# Mutating a nanobody against a DsrE family protein

The target is a DsrE family protein from Nitrososphaerota.

Target sequence: MTEKYAIVSLTDPSDHPRIYHTFLYLYDLKENGVDAELFLDGASAKIIDELEKNPNDIIIPLYDKAVRDGLIKQACGFCANAFKVKDKILETKIQMTAEDGHIELVSSLKMGIEL

Starting nanobody, numbered sequentially along the chain: QVQLQESGGGLVQAGGSLRLSCAASGGTSRIKSMAWFRQAPGKAREFAAGIVVKDGTTDYEDSVKGRFTISRDNAKNTMYLQMNSLKPEDTAVYYCAATTLLRATILRSPEDVLYWGKGTQVTVSS

Co-folded model of the target and the binder:
Amino acid sequence: MTEKYAIVSLTDPSDHPRIYHTFLYLYDLKENGVDAELFLDGASAKIIDELEKNPNDIIIPLYDKAVRDGLIKQACGFCANAFKVKDKILETKIQMTAEDGHIELVSSLKMGIEL
Amino acid sequence: QVQLQESGGGLVQAGGSLRLSCAASGGTSRIKSMAWFRQAPGKAREFAAGIVVKDGTTDYEDSVKGRFTISRDNAKNTMYLQMNSLKPEDTAVYYCAATTLLRATILRSPEDVLYWGKGTQVTVSS
């Protein structure tokens, strides 16, 4: 069976260093042949709001690349609803759980490792 | 999710004109760029024309410059491609494309396309 790794981001995206490194490590894993996917949980559901504050944010190219490559697997629908960002996520390719649902790690992965 | 529906394709004689439409629906406020791609038989899907939603900046593939005009009605969330002076080599399936990627640049590369329409056939006869 193929091992899959989950990166679950819970941080508030205003913590730019943590978000930036989350994307850097996602791509470091991918480029070294590790099947890794990113999950946006908790305050990380607000990532679009944060990145829209500055169109020149250095994180935007990494975010866009991750979306394009299908590496952002899921966002927490409960959290997105609570933070009032549900509609923004629905207007993207990022899959979102139901308004009363949380991130579905077990159904998505055989093995999860929090980073 | 964004949905795209093309219309306006058909059969036209060389030298003729067609106007393609692409209606966008399903939460369209985050669309940053739209484009028309085309795929001739046996060939890859290729960029034909693109438009940046915010500022209306356009760009065209060289072989269609001066003949094709891309435009968008923001109120209707509808993109258009006016195709004049059509040639047999314009024969292709034309696809509407859109992206909600955050960077607002001309949507030239298929890998940046997040949403595709089903395509509309344009056939230009001799």

All structures and binding effects described here come from computation, not from measurement.

Step 1. Two mutations go into the nanobody's CDR1: G to D at position 27 and R to D at position 30. G27 grazes the target's E91, while R30 forms a salt bridge with E52 and lies against K88 and E91. The pair is expected to reduce affinity sharply, and no reliable binding pose emerges. Two new negative charges near the target's glutamates probably repel them, and the salt bridge goes too. The starting design remains the reference.

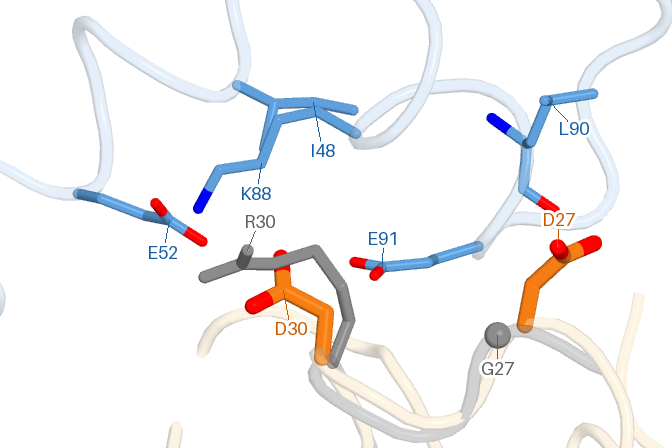
R30D and G27D near target E52, K88 and E91, with old side chains in gray, new ones in orange and target residues in blue. The close-ups each come from a single predicted structure, whose polar contacts are dashed; the text follows the consensus of the predictions, so the two can differ.

Step 2. S to R at position 29 comes with L to E at position 114, in CDR3. S29 hydrogen-bonds to target E91; L114 rests on V67 and K93, with a backbone hydrogen bond to the latter. Affinity is expected to fall steeply, and the binder's placement becomes uncertain. A charge against greasy V67 is a plausible cause, though the long arginine could also be responsible. Neither is kept.

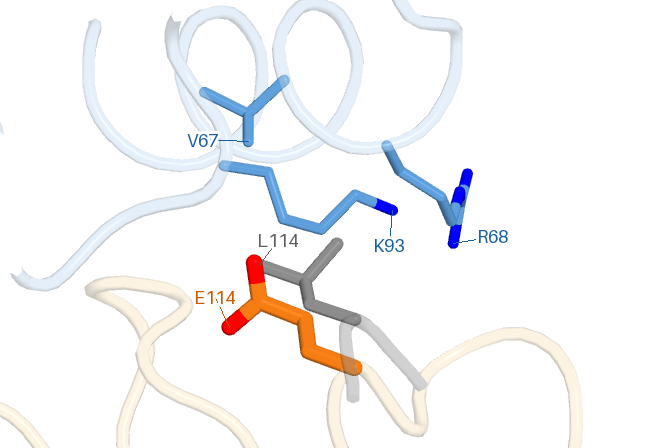
L114E with target V67, R68 and K93.

Step 3. Next come E to D at position 111, which leans on target R68, and L to F at position 114, the contact for V67 and K93. These are expected to reduce affinity, again without a dependable pose, and are dropped. Both preserve the side chain's general chemistry, so shape may matter: aspartate reaches less far, and phenylalanine is bulkier.

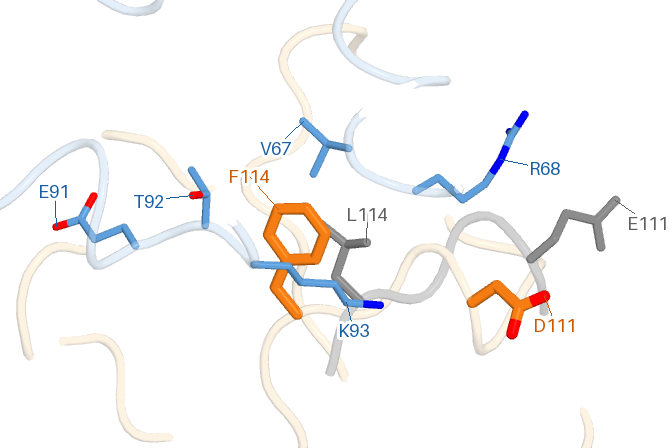
L114F and E111D with target V67, R68 and K93.

Step 4. Position 111 changes alone, E to I, where the glutamate lies against target R68. Affinity is expected to stay about the same. Isoleucine touches R68 too, suggesting that this contact does not need a negative charge. The reference keeps its glutamate.

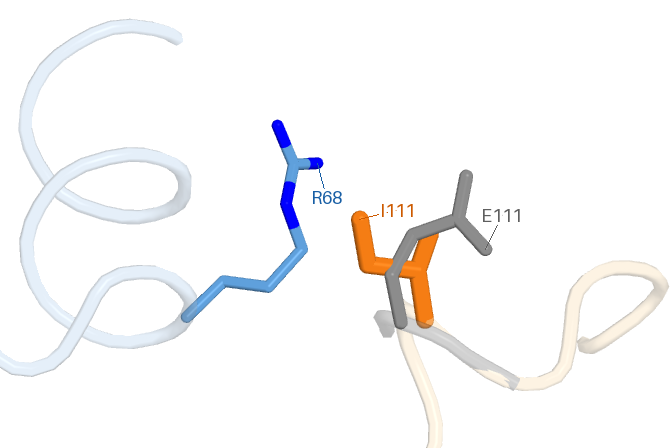
E111I beside target R68.

Step 5. T to S at position 28 accompanies L to N at position 101. T28 only brushes target E91, whereas L101 sits against D64 and V67. A large loss of affinity is expected, with no trustworthy pose. The polar asparagine is the likelier cause, since it replaces a hydrophobic contact with V67, but this step cannot separate the two. Both are discarded.

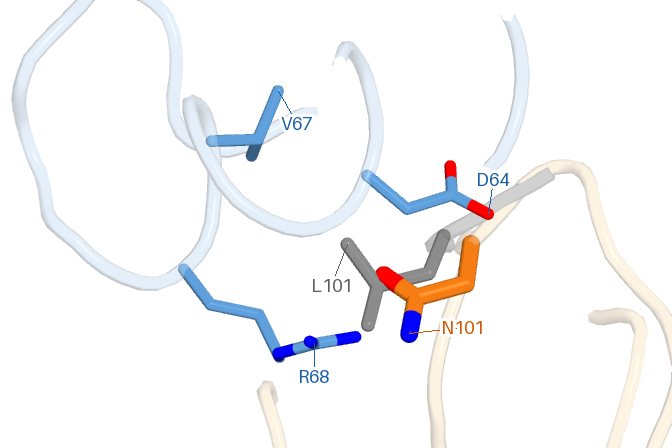
L101N with target D64, V67 and R68.

Step 6. The mutation is R to P at position 103, whose backbone hydrogen-bonds to target D64. It is expected to reduce affinity severely, and the prediction settles on no clear complex. Proline has no backbone NH to donate and restricts the loop's shape, either of which could break the link to D64. Arginine stays.

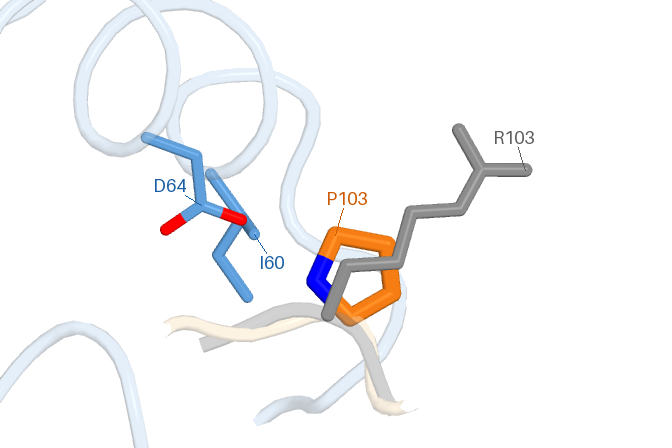
R103P laid onto the earlier design's pose, with target I60 and D64.

Step 7. T to H at position 100 replaces a CDR3 residue that hydrogen-bonds to the backbone of target E91. The change is expected to enhance affinity, and this design becomes the reference. Histidine lies against T92 and bonds to the backbone of K93 instead, while the binder's K32 gains a salt bridge with target E52. A polar ring seems to suit this target loop, offering a flat packing surface along with a hydrogen bond.

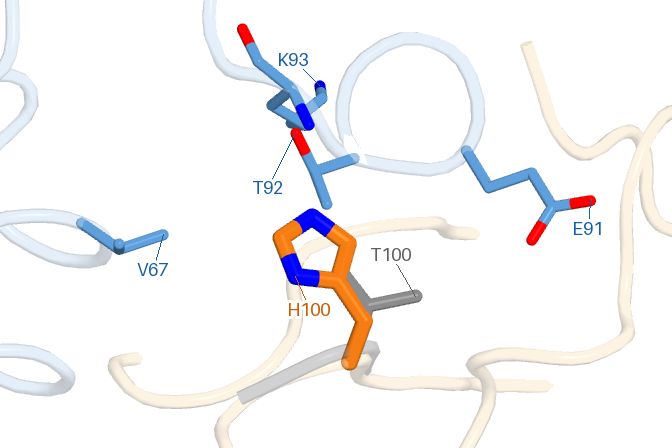
T100H with target E91, T92 and K93.

Step 8. Now comes L to P at position 102. The leucine nestles against target L51, I60 and Y63, and its backbone bonds to D64. Expected affinity drops dramatically, and no pose is convincing. Proline probably costs twice here, reaching less of the hydrophobic patch and removing the backbone NH. The reference is unchanged.

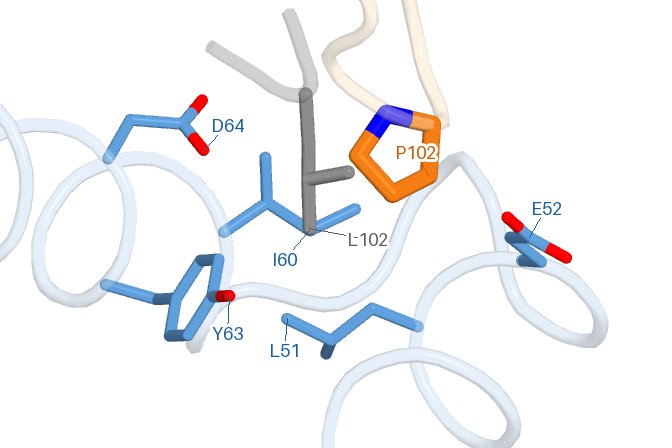
L102P with target L51, I60, Y63 and D64.

Step 9. L to F at position 102 is paired with Y to F at position 115. L102 covers the target's L51, I60 and Y63; Y115 rests on K93. Together they are expected to enhance affinity, and both enter the reference. F102 keeps the leucine's contacts and adds E52, while F115 adds T92. Elsewhere, binder R30 gains a salt bridge with target E91 and binder R103 meets target I60, though binder K32 loses its bridge to E52. Fuller coverage of the hydrophobic patch may explain the gain, but either phenylalanine could contribute.

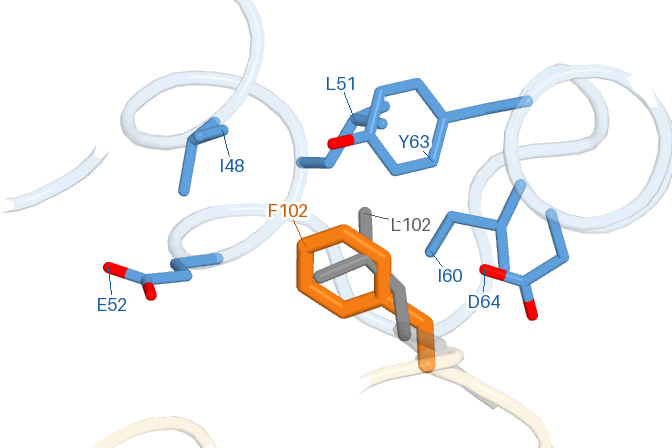
L102F with target L51, E52, I60, Y63 and D64.

Step 10. L to N at position 101 is tried by itself, removing the leucine that contacts target D64 and V67. This is expected to reduce affinity greatly, and it leaves the pose unresolved. Asparagine is close to leucine in size but polar, so the position appears to need hydrophobic character. That may be enough to explain step 5 as well. Leucine stays.

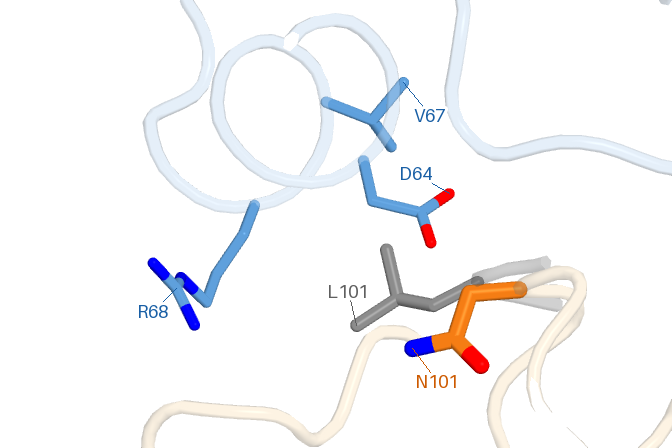
L101N overlaid on the earlier design's pose, with target D64, V67 and R68.

Step 11. G to R at position 27 joins F to L at position 102. The glycine hardly reaches target E91; the phenylalanine touches L51, E52, I60 and Y63. Affinity is expected to be much lower, so neither carries forward. R27 forms a salt bridge with target D87 and lies on L90 and E91, and binder K32 regains its bridge to E52. However, L102 no longer touches E52, and binder F115 loses target T92. The new salt bridges apparently do not make up for reduced packing or the loss of glycine's flexibility.

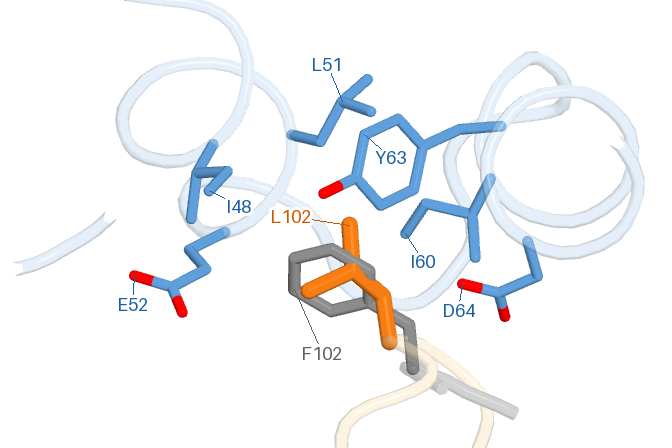
F102L with target L51, E52, I60 and Y63.

Step 12. Two neighbors change: L to S at position 101, which contacts target D64 and V67, and F to Y at position 102, on the patch around L51, I60 and Y63. The combination is expected to reduce affinity heavily, with the binding mode in doubt, and is set aside. Serine fits the pattern of polar residues faring poorly at 101, so tyrosine's own effect remains unknown.

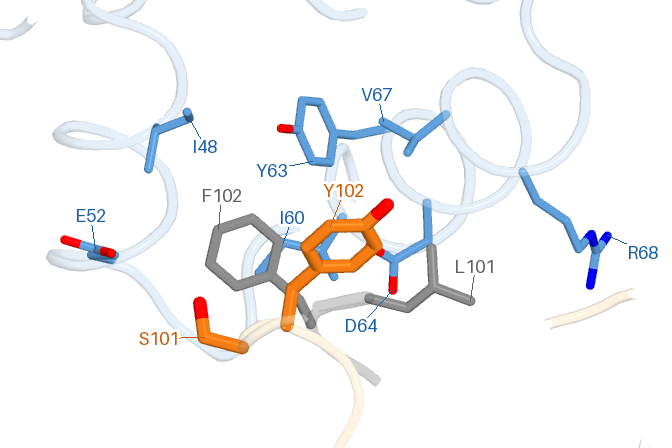
F102Y and L101S placed on the earlier design's pose, with target I60, Y63, D64 and V67.

Step 13. S to A at position 29 comes with R to L at position 103. S29 hydrogen-bonds to target E91, and R103 touches I60 while its backbone bonds to D64. Enhanced affinity is expected, making this the reference. A29 only skims E91, while L103 keeps both of the arginine's contacts and adds P61. Leucine plausibly suits the nonpolar I60 and P61 better than a charged residue does, although alanine's share is not isolated.

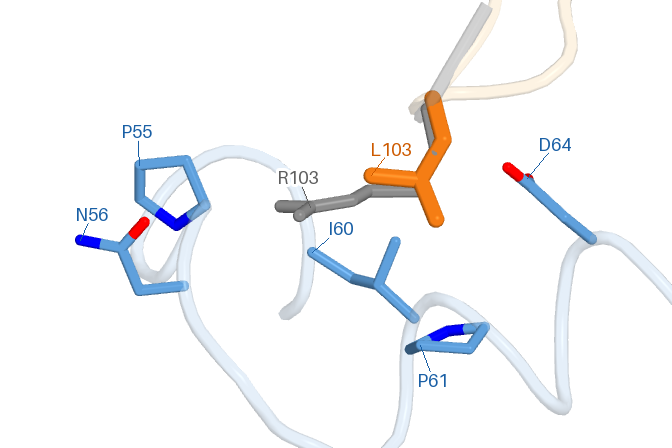
R103L with target I60, P61 and D64.

Step 14. L to W at position 103 puts a large aromatic where leucine meets target I60 and P61. It is expected to reduce affinity substantially, and leucine is retained. Tryptophan keeps those contacts and the backbone bond to D64, and binder F102 even gains packing against D64. The contacts do not explain the loss; the rigid rings may simply fit awkwardly.

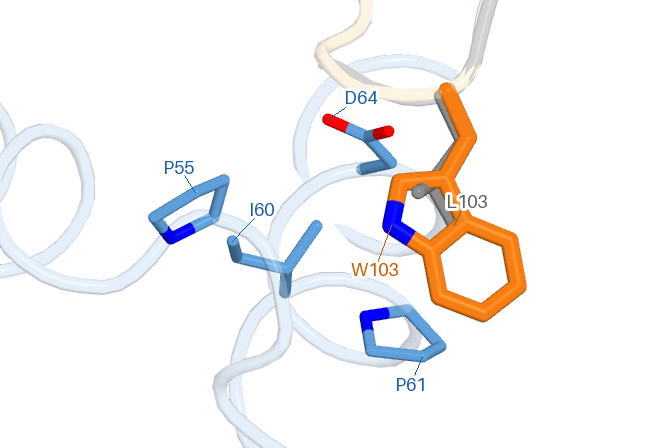
L103W with target P55, I60, P61 and D64.

Step 15. The same leucine, resting on target I60 and P61, changes again: L to F at position 103. Here too, affinity is expected to fall a long way, and the reference stands. The contacts are unchanged and offer no explanation. Taken with tryptophan, the result suggests that this spot prefers an aliphatic side chain to an aromatic one.

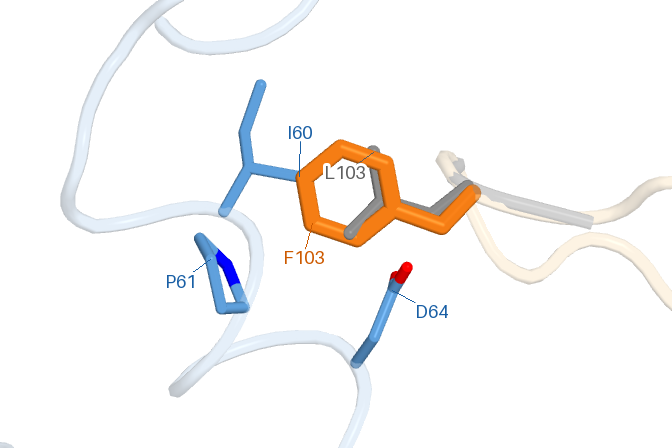
L103F with target I60, P61 and D64.

Step 16. H to T at position 100 restores the starting residue, replacing a histidine that touches target T92 and bonds to the backbone of K93. The reversal is expected to reduce affinity strongly, so histidine stays. Threonine returns to the backbone of E91. The binder's Q1 loses a hydrogen bond to the backbone of target I94, and binder F115 loses target K93. Histidine thus seems to help seat its neighbors against this loop.

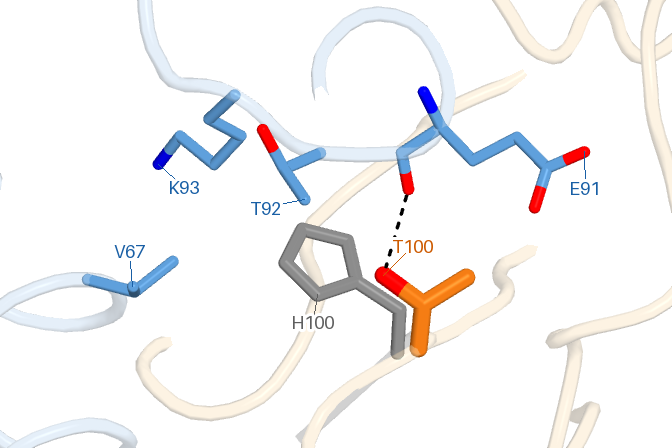
H100T with target E91, T92 and K93.

Step 17. The mutations are G to W at position 27, at the fringe of target E91, and D to W at position 112, which forms a salt bridge with R68. Much weaker affinity is expected, and neither is adopted. W27 spreads over target D87, L90 and E91. W112 lies against R68, whose salt bridge passes to binder E111, and binder F115 loses target T92. Giving up the aspartate or crowding CDR1 could each be the cause.

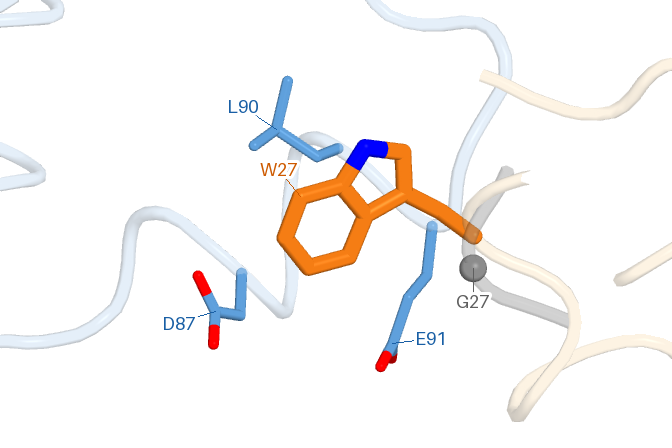
G27W with target D87, L90 and E91.

The best design overall comes from step 13. It carries S to A at 29, T to H at 100, L to F at 102, R to L at 103 and Y to F at 115. Its interface is confidently predicted, and it is expected to bind far more tightly than the starting nanobody.

Final sequence: QVQLQESGGGLVQAGGSLRLSCAASGGTARIKSMAWFRQAPGKAREFAAGIVVKDGTTDYEDSVKGRFTISRDNAKNTMYLQMNSLKPEDTAVYYCAATHLFLATILRSPEDVLFWGKGTQVTVSS

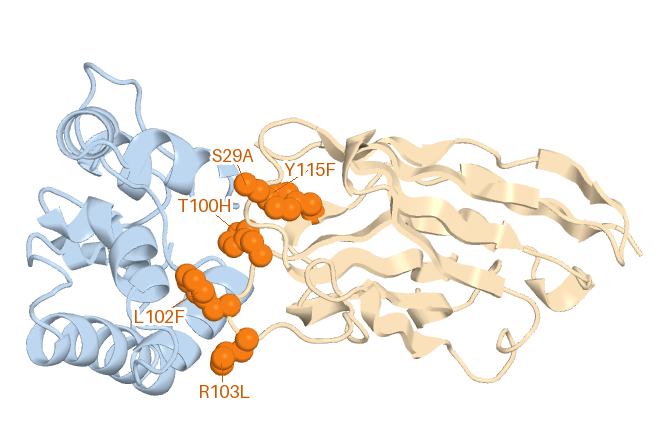
The final complex, with the target in pale blue, the binder in pale orange and side chains that differ from the start as orange spheres.

Against this target, the predictions favor a hydrophobic run in CDR3: leucine at 101 against target V67, phenylalanine at 102 on L51, I60 and Y63, and leucine at 103 on I60 and P61. The backbone at 102 and 103 should stay free to hydrogen-bond to target D64. Histidine at 100 suits the target's T92 and K93, supported by binder F115 and Q1.

Around that core, the favored design keeps binder R30 paired with target E52 and E91, D112 with R68, and L114 on V67, though none of these three was tested alone. Position 111 accepts glutamate or isoleucine. The predictions argue against polar residues at 101, proline at 102 or 103, and aromatics at 103. More tentatively, they discourage acidic residues in CDR1 and replacing G27, since every such variant fares poorly but also carries a second mutation.